Substitutions in a nanobody facing an acidic helix of a stress-response barrel protein

A glutamate near the end of a helix, with an aspartate beside it, is the most distinctive feature of this site. The target is a Stress-response A/B barrel domain-containing protein from Roseivirga, of which the sequence shown may be one domain. The binder is a 118-residue nanobody. The structures, and the rankings that say which variant is better, come from computation; nobody has measured binding here. Residues are numbered sequentially along each chain.

Target sequence: MTGCQANVSDNAATVVSVSEEKRLENPFVHTAYFWFKESATTQQIEDFKESAKRLAEIETVKFFHAGEPAPTTREVIENTYDYAVVFHFKDLEAQEFYQKAPLHIQMIEDHSEIWERVMVTDISNN

Starting nanobody, the first parent sequence: EVQLQASGGGLVQPGGSLRLSCAASGIRLKKYDVSWYRQAPGKQREVVATIYKDGSTNYQDSVEGRFTISRDMAKNTVYLQMNSLKPEDTAVYFCNARFVKFPELDYWGQGTQVTVSS

A model of the two together, with the target as the first chain:
């Protein structure tokens, strides 16, 4: 849409370096899918979502996206989960740092009681 | 970093008492099942006492009535009071914190030596 993003200069004094931090070329992609217990209240779910979004503050997280299943219907689509979070890391070591981060541990401690099921996929940064 | 720091071991005569402490940082022990294990030379590590998240406790038969597991949530610490100690209680004692639903949240302290002899 706008040309200003495409023409960000790589001058020595460049304040913004779009190409260096905009997208990892080969990220380690960590995705978690959550199914909530039937007993989970609306407030409990919202508190979990807020806590999960704060995980993006962990220093090794390079990209974060979270949301509910899209309204797609093909048979091969897994759309029975309630919420999903997607992270990009530089590599496995960065993901392991995230696993040990206080925010991550605290999120599990505070909110795992409402999770009926969790499924995780990891795509290598090869 | 999560750390469990076990302390309070030592040398004691039969019939004596010791109190072991397991202080945690990086996790809130009230959310975990916390156990004391012991390992004597040449034997497998065995659970001695557990305090569950809900506050209930369980003891190995050989220590029930002599040992008491307890916790201080303000200090984020679990204790093992060991009374009427016997030579067969001689072992390295370890504390463990385990989050039932997420087994990757399973942490061990370093051991503290308890020696019961005259």
């Amino acid at each position: 849409m706008t040309g200003c993003q495409a023409n960000v200069s790589d001058n020595a004094a460049t304040v913004v370096s779009v190409s260096e931090e905009k997208r990892l070329e080969n990220p380690f992609v960590h995705t978690a899918y959550f199914w909530f217990k039937e007993s989970a209240t609306t407030q409990q779910i919202e508190d979990f979502k807020e806590s999960a979004k704060r995980l993006a503050e962990i220093e090794t997280v390079k990209f974060f996206h979270a949301g509910e299943p899209a309204p797609t219907t093909r048979e091969v689509i897994e759309n029975t989960y309630d919420y999903a979070v997607v992270f990009h890391f530089k590599d496995l070591e960065a993901q392991e740092f995230y696993q040990k981060a206080p925010l991550h541990i605290q999120m599990i401690e505070d909110h795992s009681e409402i999770w009926e099921r969790v499924m995780v996929t990891d795509i290598s940064n090869n | 970093e999560v750390q469990l720091q076990a302390s309070g071991g030592g040398l004691v005569q039969p019939g004596g008492s010791l109190r072991l402490s397991c202080a945690a940082s990086g996790i809130r022990l009230k959310k975990y099942d916390v156990s004391w294990y012991r390992q004597a030379p040449g034997k497998q590590r065995e659970v001695v006492a557990t305090i569950y998240k809900d506050g209930s406790t369980n003891y190995q038969d050989s220590v029930e009535g002599r040992f008491t597991i307890s916790r201080d949530m303000a200090k984020n610490t679990v204790y093992l009071q060991m009374n009427s100690l016997k030579p067969e209680d001689t072992a390295v004692y370890f504390c463990n914190a385990r989050f039932v639903k997420f087994p990757e949240l399973d942490y061990w302290g370093q051991g503290t030596q308890v020696t019961v002899s005259s």

The glutamate is Glu109 and its neighbor is Asp110. In the starting model, three residues of the nanobody's CDR1 meet Glu109. Arg28 forms salt bridges with Glu109 and Asp110, and its backbone hydrogen-bonds to Glu109. Lys31 lies against Glu109, and Tyr32 both packs on it and hydrogen-bonds to it. From CDR3, Phe99 covers target Ile108, Glu109 and Ser112, Phe102 covers Ile108 and Trp115, and Leu105 touches Ile108. CDR3 Lys101 hydrogen-bonds to the target backbone at Ser112 and Trp115, but sits near the like-charged target Lys37.

1. What happens if CDR1 Lys31, which rests on target Glu109, becomes arginine (K31R)? Computed binding goes down, and the parent sequence stays as it was. The model does not place Arg31 reliably, so no new contact can be read. Both side chains are positively charged, so a lost attraction to Glu109 is not an obvious cause, and the contacts leave the drop unexplained.

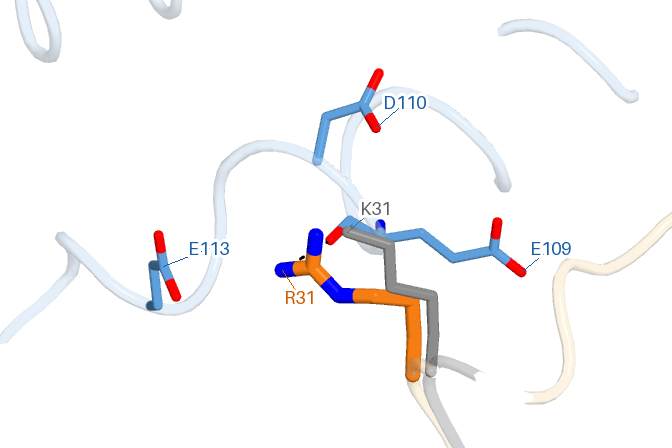
Close-up of K31R, with the old side chain in gray, the new one in orange and target residues Glu109, Asp110 and Glu113 in blue. The close-ups each come from a single predicted structure, whose polar contacts are dashed; some don't hold up in repeat predictions, and the text doesn't count them.

2. Does K31R fare differently when joined by Y107I in CDR3? Lys31 packs on Glu109, while Tyr107 only grazes target Ile105. The pair is predicted to destabilize the complex relative to the parent, which is kept. Neither new side chain has a dependable position. K31R also loses ground alone, so Y107I does not visibly rescue it, but its own effect cannot be separated.

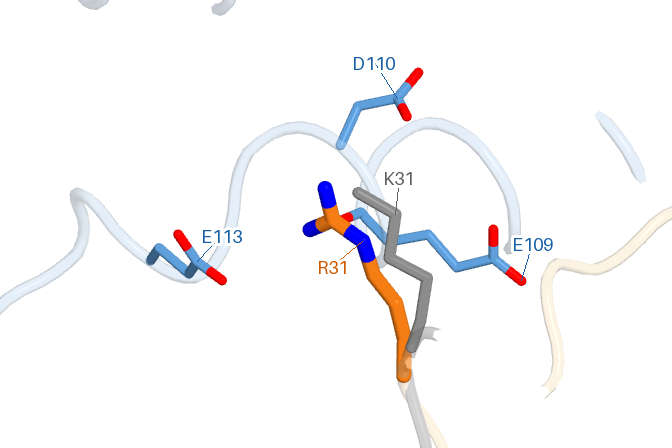
Close-up of K31R from the double variant, with target residues Glu109, Asp110 and Glu113.

3. Can tyrosine replace CDR3 Lys101 (K101Y)? The lysine side chain hydrogen-bonds to the target backbone at Ser112 and Trp115, with Lys37 close by. Against the parent, computed binding falls, and the substitution is dropped. Where Tyr101 settles is uncertain. A likely contributor is its bulky ring, which may suit this spot less well than a slender lysine chain.

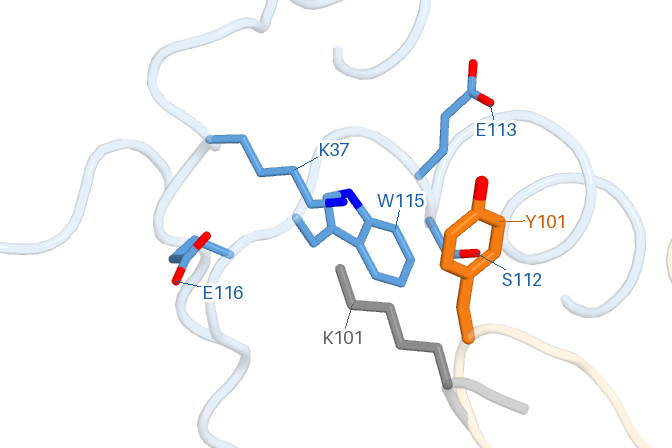
Close-up of K101Y laid onto the earlier design's pose, with target residues Lys37, Ser112, Glu113, Trp115 and Glu116.

4. How do two conservative substitutions, R28K in CDR1 and F102Y in CDR3, behave together? Arg28 bridges to Glu109 and Asp110; Phe102 packs on Ile108 and Trp115. The double variant is predicted to be less stable in complex, so the parent sequence remains. Neither replacement is confidently placed. Lysine keeps the positive charge and tyrosine keeps the ring, so the contacts do not show which substitution costs more.

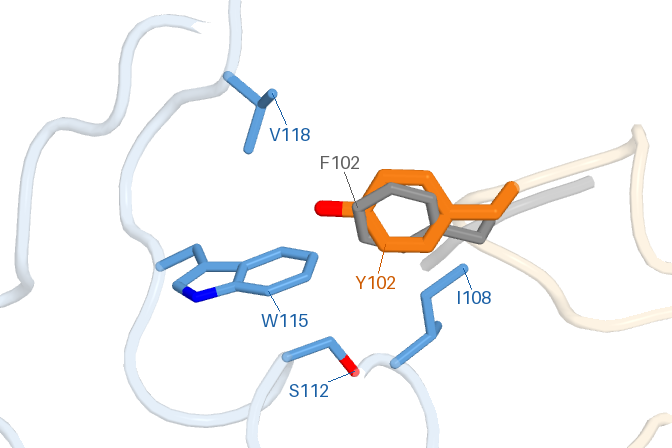
Close-up of F102Y, with target residues Ile108, Ser112, Trp115 and Val118.

5. What if CDR1 Gly26 becomes serine and CDR3 Phe99 becomes glutamine (G26S, F99Q)? Gly26 has only marginal contact with Ile105, whereas Phe99 packs on Ile108, Glu109 and Ser112. The answer is a decline in computed binding, and neither substitution is carried forward. The model is unsure of both new residues. Putting a polar amide where an aromatic ring met Ile108 probably hurts, though G26S may contribute.

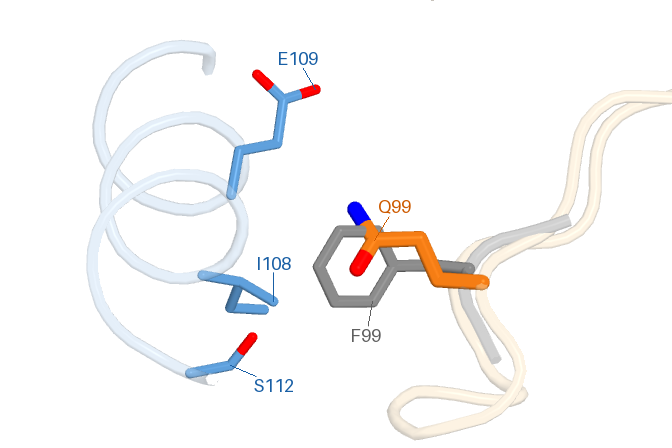
Close-up of F99Q laid onto the earlier design's pose, with target residues Ile108, Glu109 and Ser112.

6. Is any greasy side chain enough at CDR3 position 102? F102L tests leucine where phenylalanine packs on Ile108 and Trp115. The variant ranks below the parent, with computed binding down, and Phe102 is retained. Leu102 has no trustworthy placement. Leucine is hydrophobic but smaller and not aromatic, so it may cover Trp115 less well.

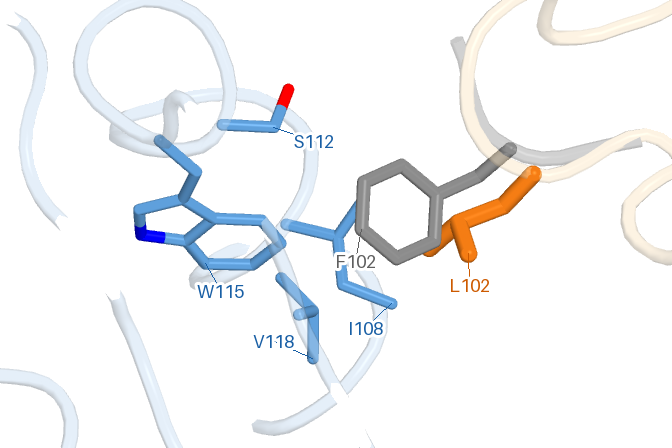
Close-up of F102L, with target residues Ile108, Ser112, Trp115 and Val118.

7. What do R28Q and F102V do in combination? The first replaces the CDR1 arginine that bridges to Glu109 and Asp110; the second trims the CDR3 ring on Ile108 and Trp115. Together they are predicted to destabilize the complex, and the parent is unchanged. Neither new side chain is positioned with confidence. Glutamine has no charge to pair with the acids and valine is much smaller than phenylalanine; either loss could matter.

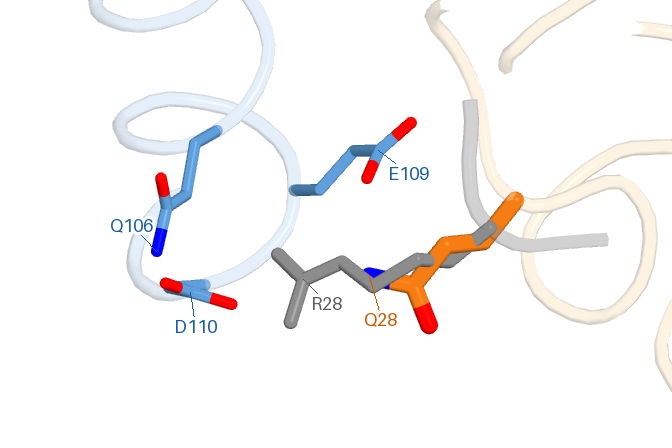
Close-up of R28Q, with target residues Gln106, Glu109 and Asp110.

8. Can CDR3 accept F102D together with Y107G? Phe102 packs on Ile108 and Trp115, and Tyr107 just reaches Ile105. Computed binding goes down against the parent, which carries on. No reliable contacts emerge for Asp102 or Gly107. A charged, nonaromatic side chain is a poor substitute beside Ile108 and Trp115, a plausible reason for the loss, though the share due to Y107G is unknown.

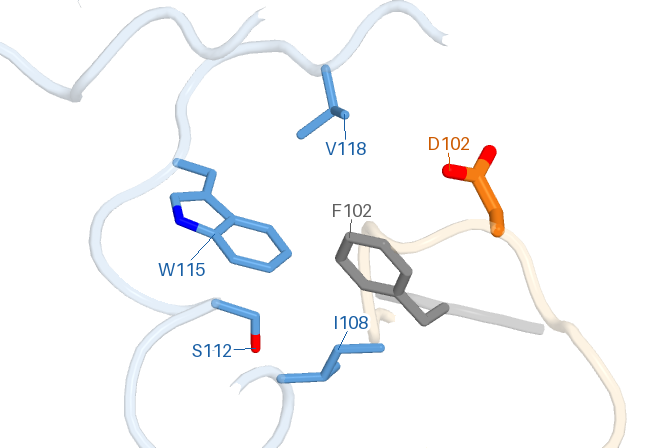
Close-up of F102D, with target residues Ile108, Ser112, Trp115 and Val118.

9. What if the charge at CDR1 position 28 is reversed? R28D puts an acid where arginine makes salt bridges with Glu109 and Asp110. The single substitution is predicted to destabilize the complex, and Arg28 stays. Asp28 is not confidently located. The probable reason is electrostatic: a negative side chain would face two negative target residues.

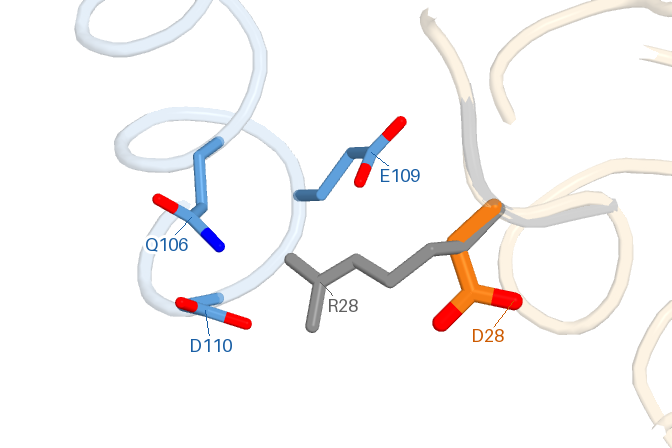
Close-up of R28D laid onto the earlier design's pose, with target residues Gln106, Glu109 and Asp110.

10. Does CDR1 position 31 need a charge at all? K31F swaps the lysine lying on Glu109 for an uncharged aromatic ring. Computed binding goes up by a large margin, and K31F joins the parent sequence. Phe31 still packs on Glu109, and elsewhere binder Lys53 gains a salt bridge with target Glu113. The ring's broad surface may make better use of this contact than a charged chain does, though the new salt bridge may also help.

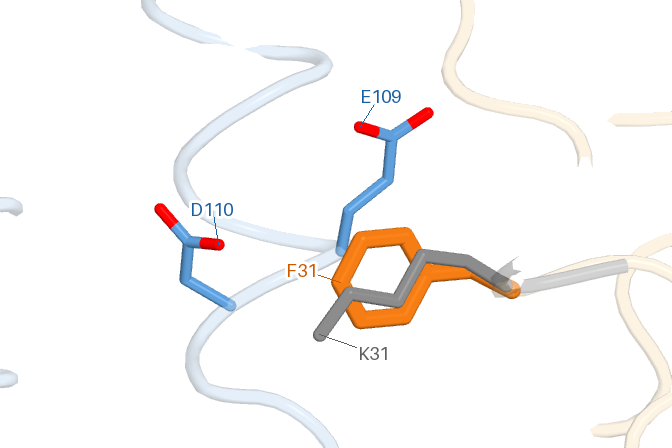
Close-up of K31F, with target residues Glu109 and Asp110.

11. With Phe31 in place, can CDR1 Arg28 become tyrosine (R28Y)? Arg28 still packs on Glu109 and bridges to it and Asp110. The variant falls far below the new parent in computed binding, so the arginine is kept. Tyr28 has no settled pose. Tyrosine cannot supply the positive charge that pairs with the two acids, which is the likeliest explanation.

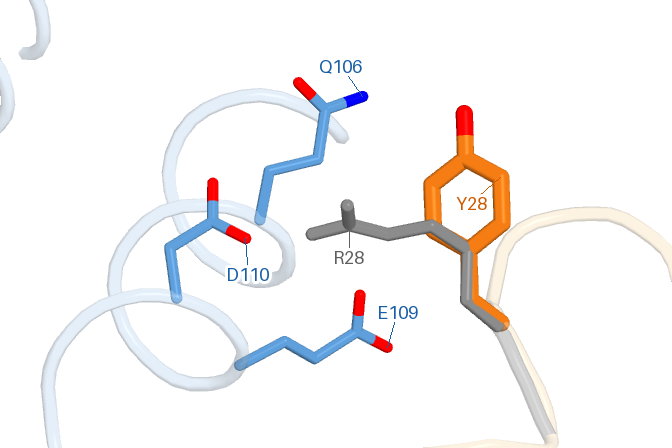
Close-up of R28Y laid onto the earlier design's pose, with target residues Gln106, Glu109 and Asp110.

12. What follows from adding a hydroxyl at position 31 and removing the ring at position 102 (F31Y, F102L)? Phe31 packs on Glu109 and Phe102 on Ile108 and Trp115. The pair is predicted to destabilize the complex strongly, and the parent stands. Both replacements are poorly resolved in the model. F102L also lowers computed binding in the earlier parent, so it probably contributes; the effect of F31Y remains hidden.

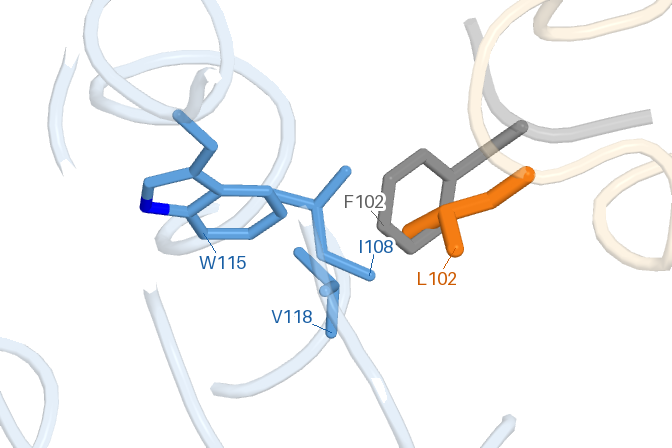
Close-up of F102L, with target residues Ile108, Trp115 and Val118.

13. Is the hydrogen bond from CDR3 Lys101 essential? In the current parent it reaches the backbone of Ser112, with Lys37 still nearby, and K101H replaces it. Computed binding is essentially level, and the parent is retained. His101 makes no steady contact with the target, and the salt bridge between Lys53 and Glu113 disappears. The contacts alone do not explain why these losses cost so little; less repulsion from Lys37 is one possible offset.

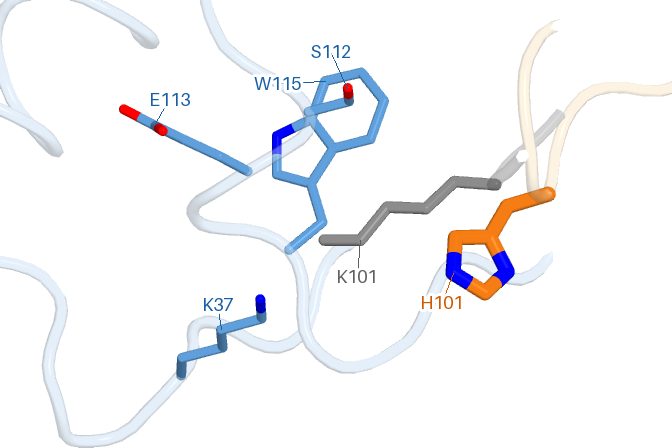
Close-up of K101H, with target residues Lys37, Ser112, Glu113 and Trp115.

14. How does the parent respond to Y32F in CDR1 plus K101R in CDR3? Tyr32 packs on and hydrogen-bonds to Glu109; Lys101 hydrogen-bonds to the backbone of Ser112. Computed binding drops sharply, and neither substitution is kept. Neither Phe32 nor Arg101 is placed dependably. Phenylalanine lacks the hydroxyl needed for a side-chain hydrogen bond, which may explain part of the loss, but K101R is not separated from it.

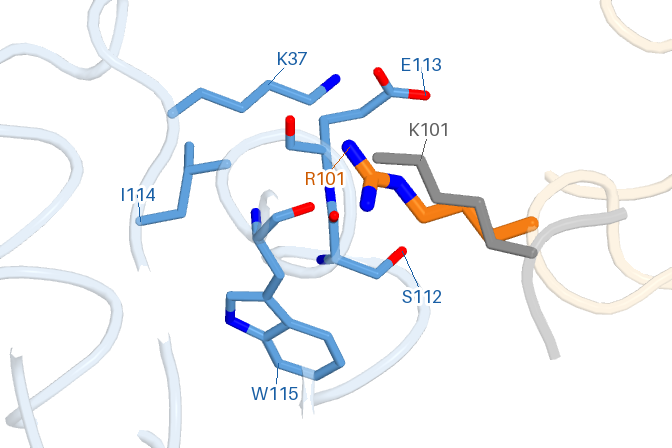
Close-up of K101R laid onto the earlier design's pose, with target residues Lys37, Ser112, Glu113, Ile114 and Trp115.

15. Can smaller or more polar side chains serve at two contact positions, R28T and F99H? Arg28 pairs with Glu109 and Asp110, while Phe99 packs on Ile108, Glu109 and Ser112. The double variant is predicted to be much less stable in complex than the parent, which persists. The model settles on no clear position for Thr28 or His99. Threonine removes the positive charge and histidine is more polar than phenylalanine; both may contribute.

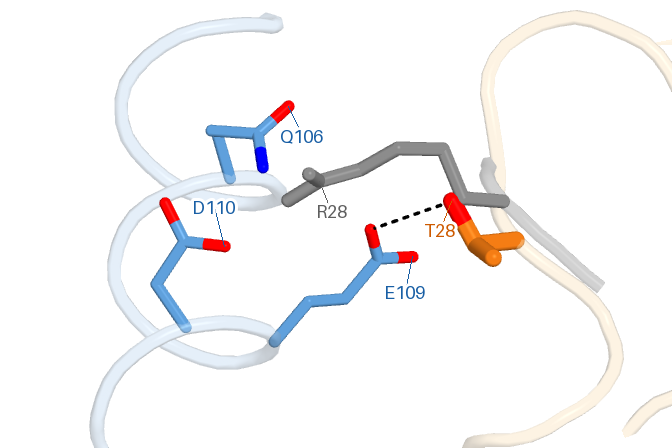
Close-up of R28T, with target residues Gln106, Glu109 and Asp110.

16. What can be gained from CDR3 residues that do not touch the target? V100T and P103V alter two such positions together. The pair is predicted to stabilize the complex greatly, and both enter the parent sequence. Thr100 remains without steady contact, but Val103 now packs on Ile108. Phe102 leaves Ile108, keeps Trp115 and gains Glu116, Arg117 and Val118. Phe99 loses Glu109, and the Lys53 salt bridge with Glu113 is absent. The added hydrophobic contact and wider reach of Phe102 may outweigh the losses, but the credit cannot be divided.

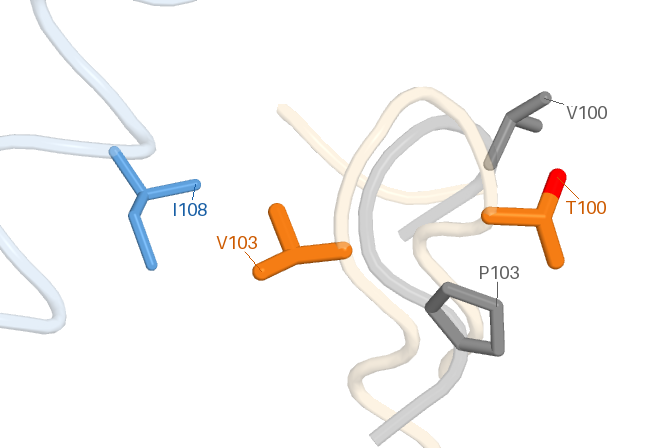
Close-up of P103V and V100T, with the old binder laid onto the new pose and target residue Ile108 drawn.

17. Do residues away from the target matter in the new parent? V34M enlarges a CDR1 side chain, and T100V restores valine in CDR3; neither old residue has steady target contact. Computed binding goes down steeply, and the parent is not altered. Met34 and Val100 also make no steady contact. The contacts do not explain the result; an indirect effect on loop shape is possible, from either substitution.

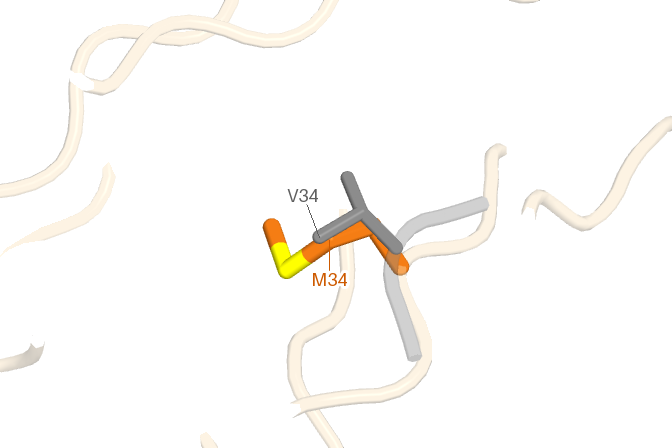
Close-up of V34M, where no target residue is close enough to be drawn.

The best design overall is therefore the starting nanobody with K31F, V100T and P103V, and it ranks far above the start in predicted binding.

Final nanobody sequence: EVQLQASGGGLVQPGGSLRLSCAASGIRLKFYDVSWYRQAPGKQREVVATIYKDGSTNYQDSVEGRFTISRDMAKNTVYLQMNSLKPEDTAVYFCNARFTKFVELDYWGQGTQVTVSS

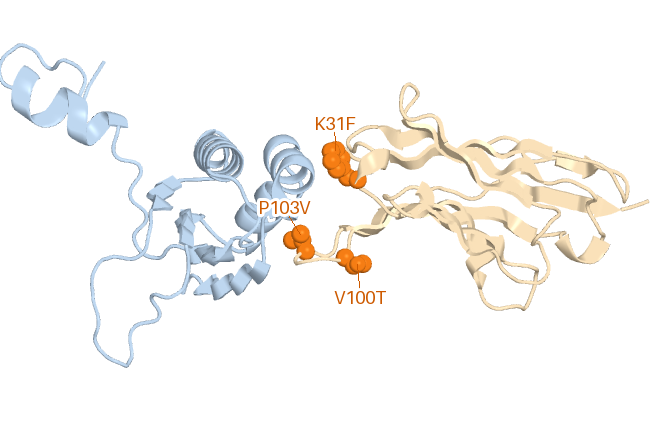
The whole final complex, with the target in pale blue, the binder in pale orange and the side chains that differ from the start as orange spheres.

What does this target want from a binder? The predictions favor a positive charge facing Glu109 and Asp110, supplied here by Arg28. Aspartate and tyrosine each fail there alone, while glutamine, threonine and lysine were tried only alongside other changes, so lysine remains an open question. Beside it, position 31 favors phenylalanine against Glu109 over lysine or arginine; tyrosine is untested alone. Tyr32 offers both packing and a hydrogen bond to Glu109, and its loss is best avoided, though that evidence comes from a pair.

In CDR3, the predictions favor aromatic, hydrophobic cover. Phe102 spans Trp115, Glu116, Arg117 and Val118 in the final model; leucine alone is worse, and valine, aspartate and tyrosine appear only in losing pairs. Phe99, Val103 and Leu105 gather on Ile108. Polar replacements of Phe99 look unwise, again from pairs, and Leu105 was never varied. Position 101 is more forgiving of histidine than of tyrosine, and its lysine has no listed contact in the final model. Residues without target contact still deserve care: changes at 100 and 103 accompany a large predicted gain, and changes at 34 and 100 a large predicted loss, with the individual shares unresolved.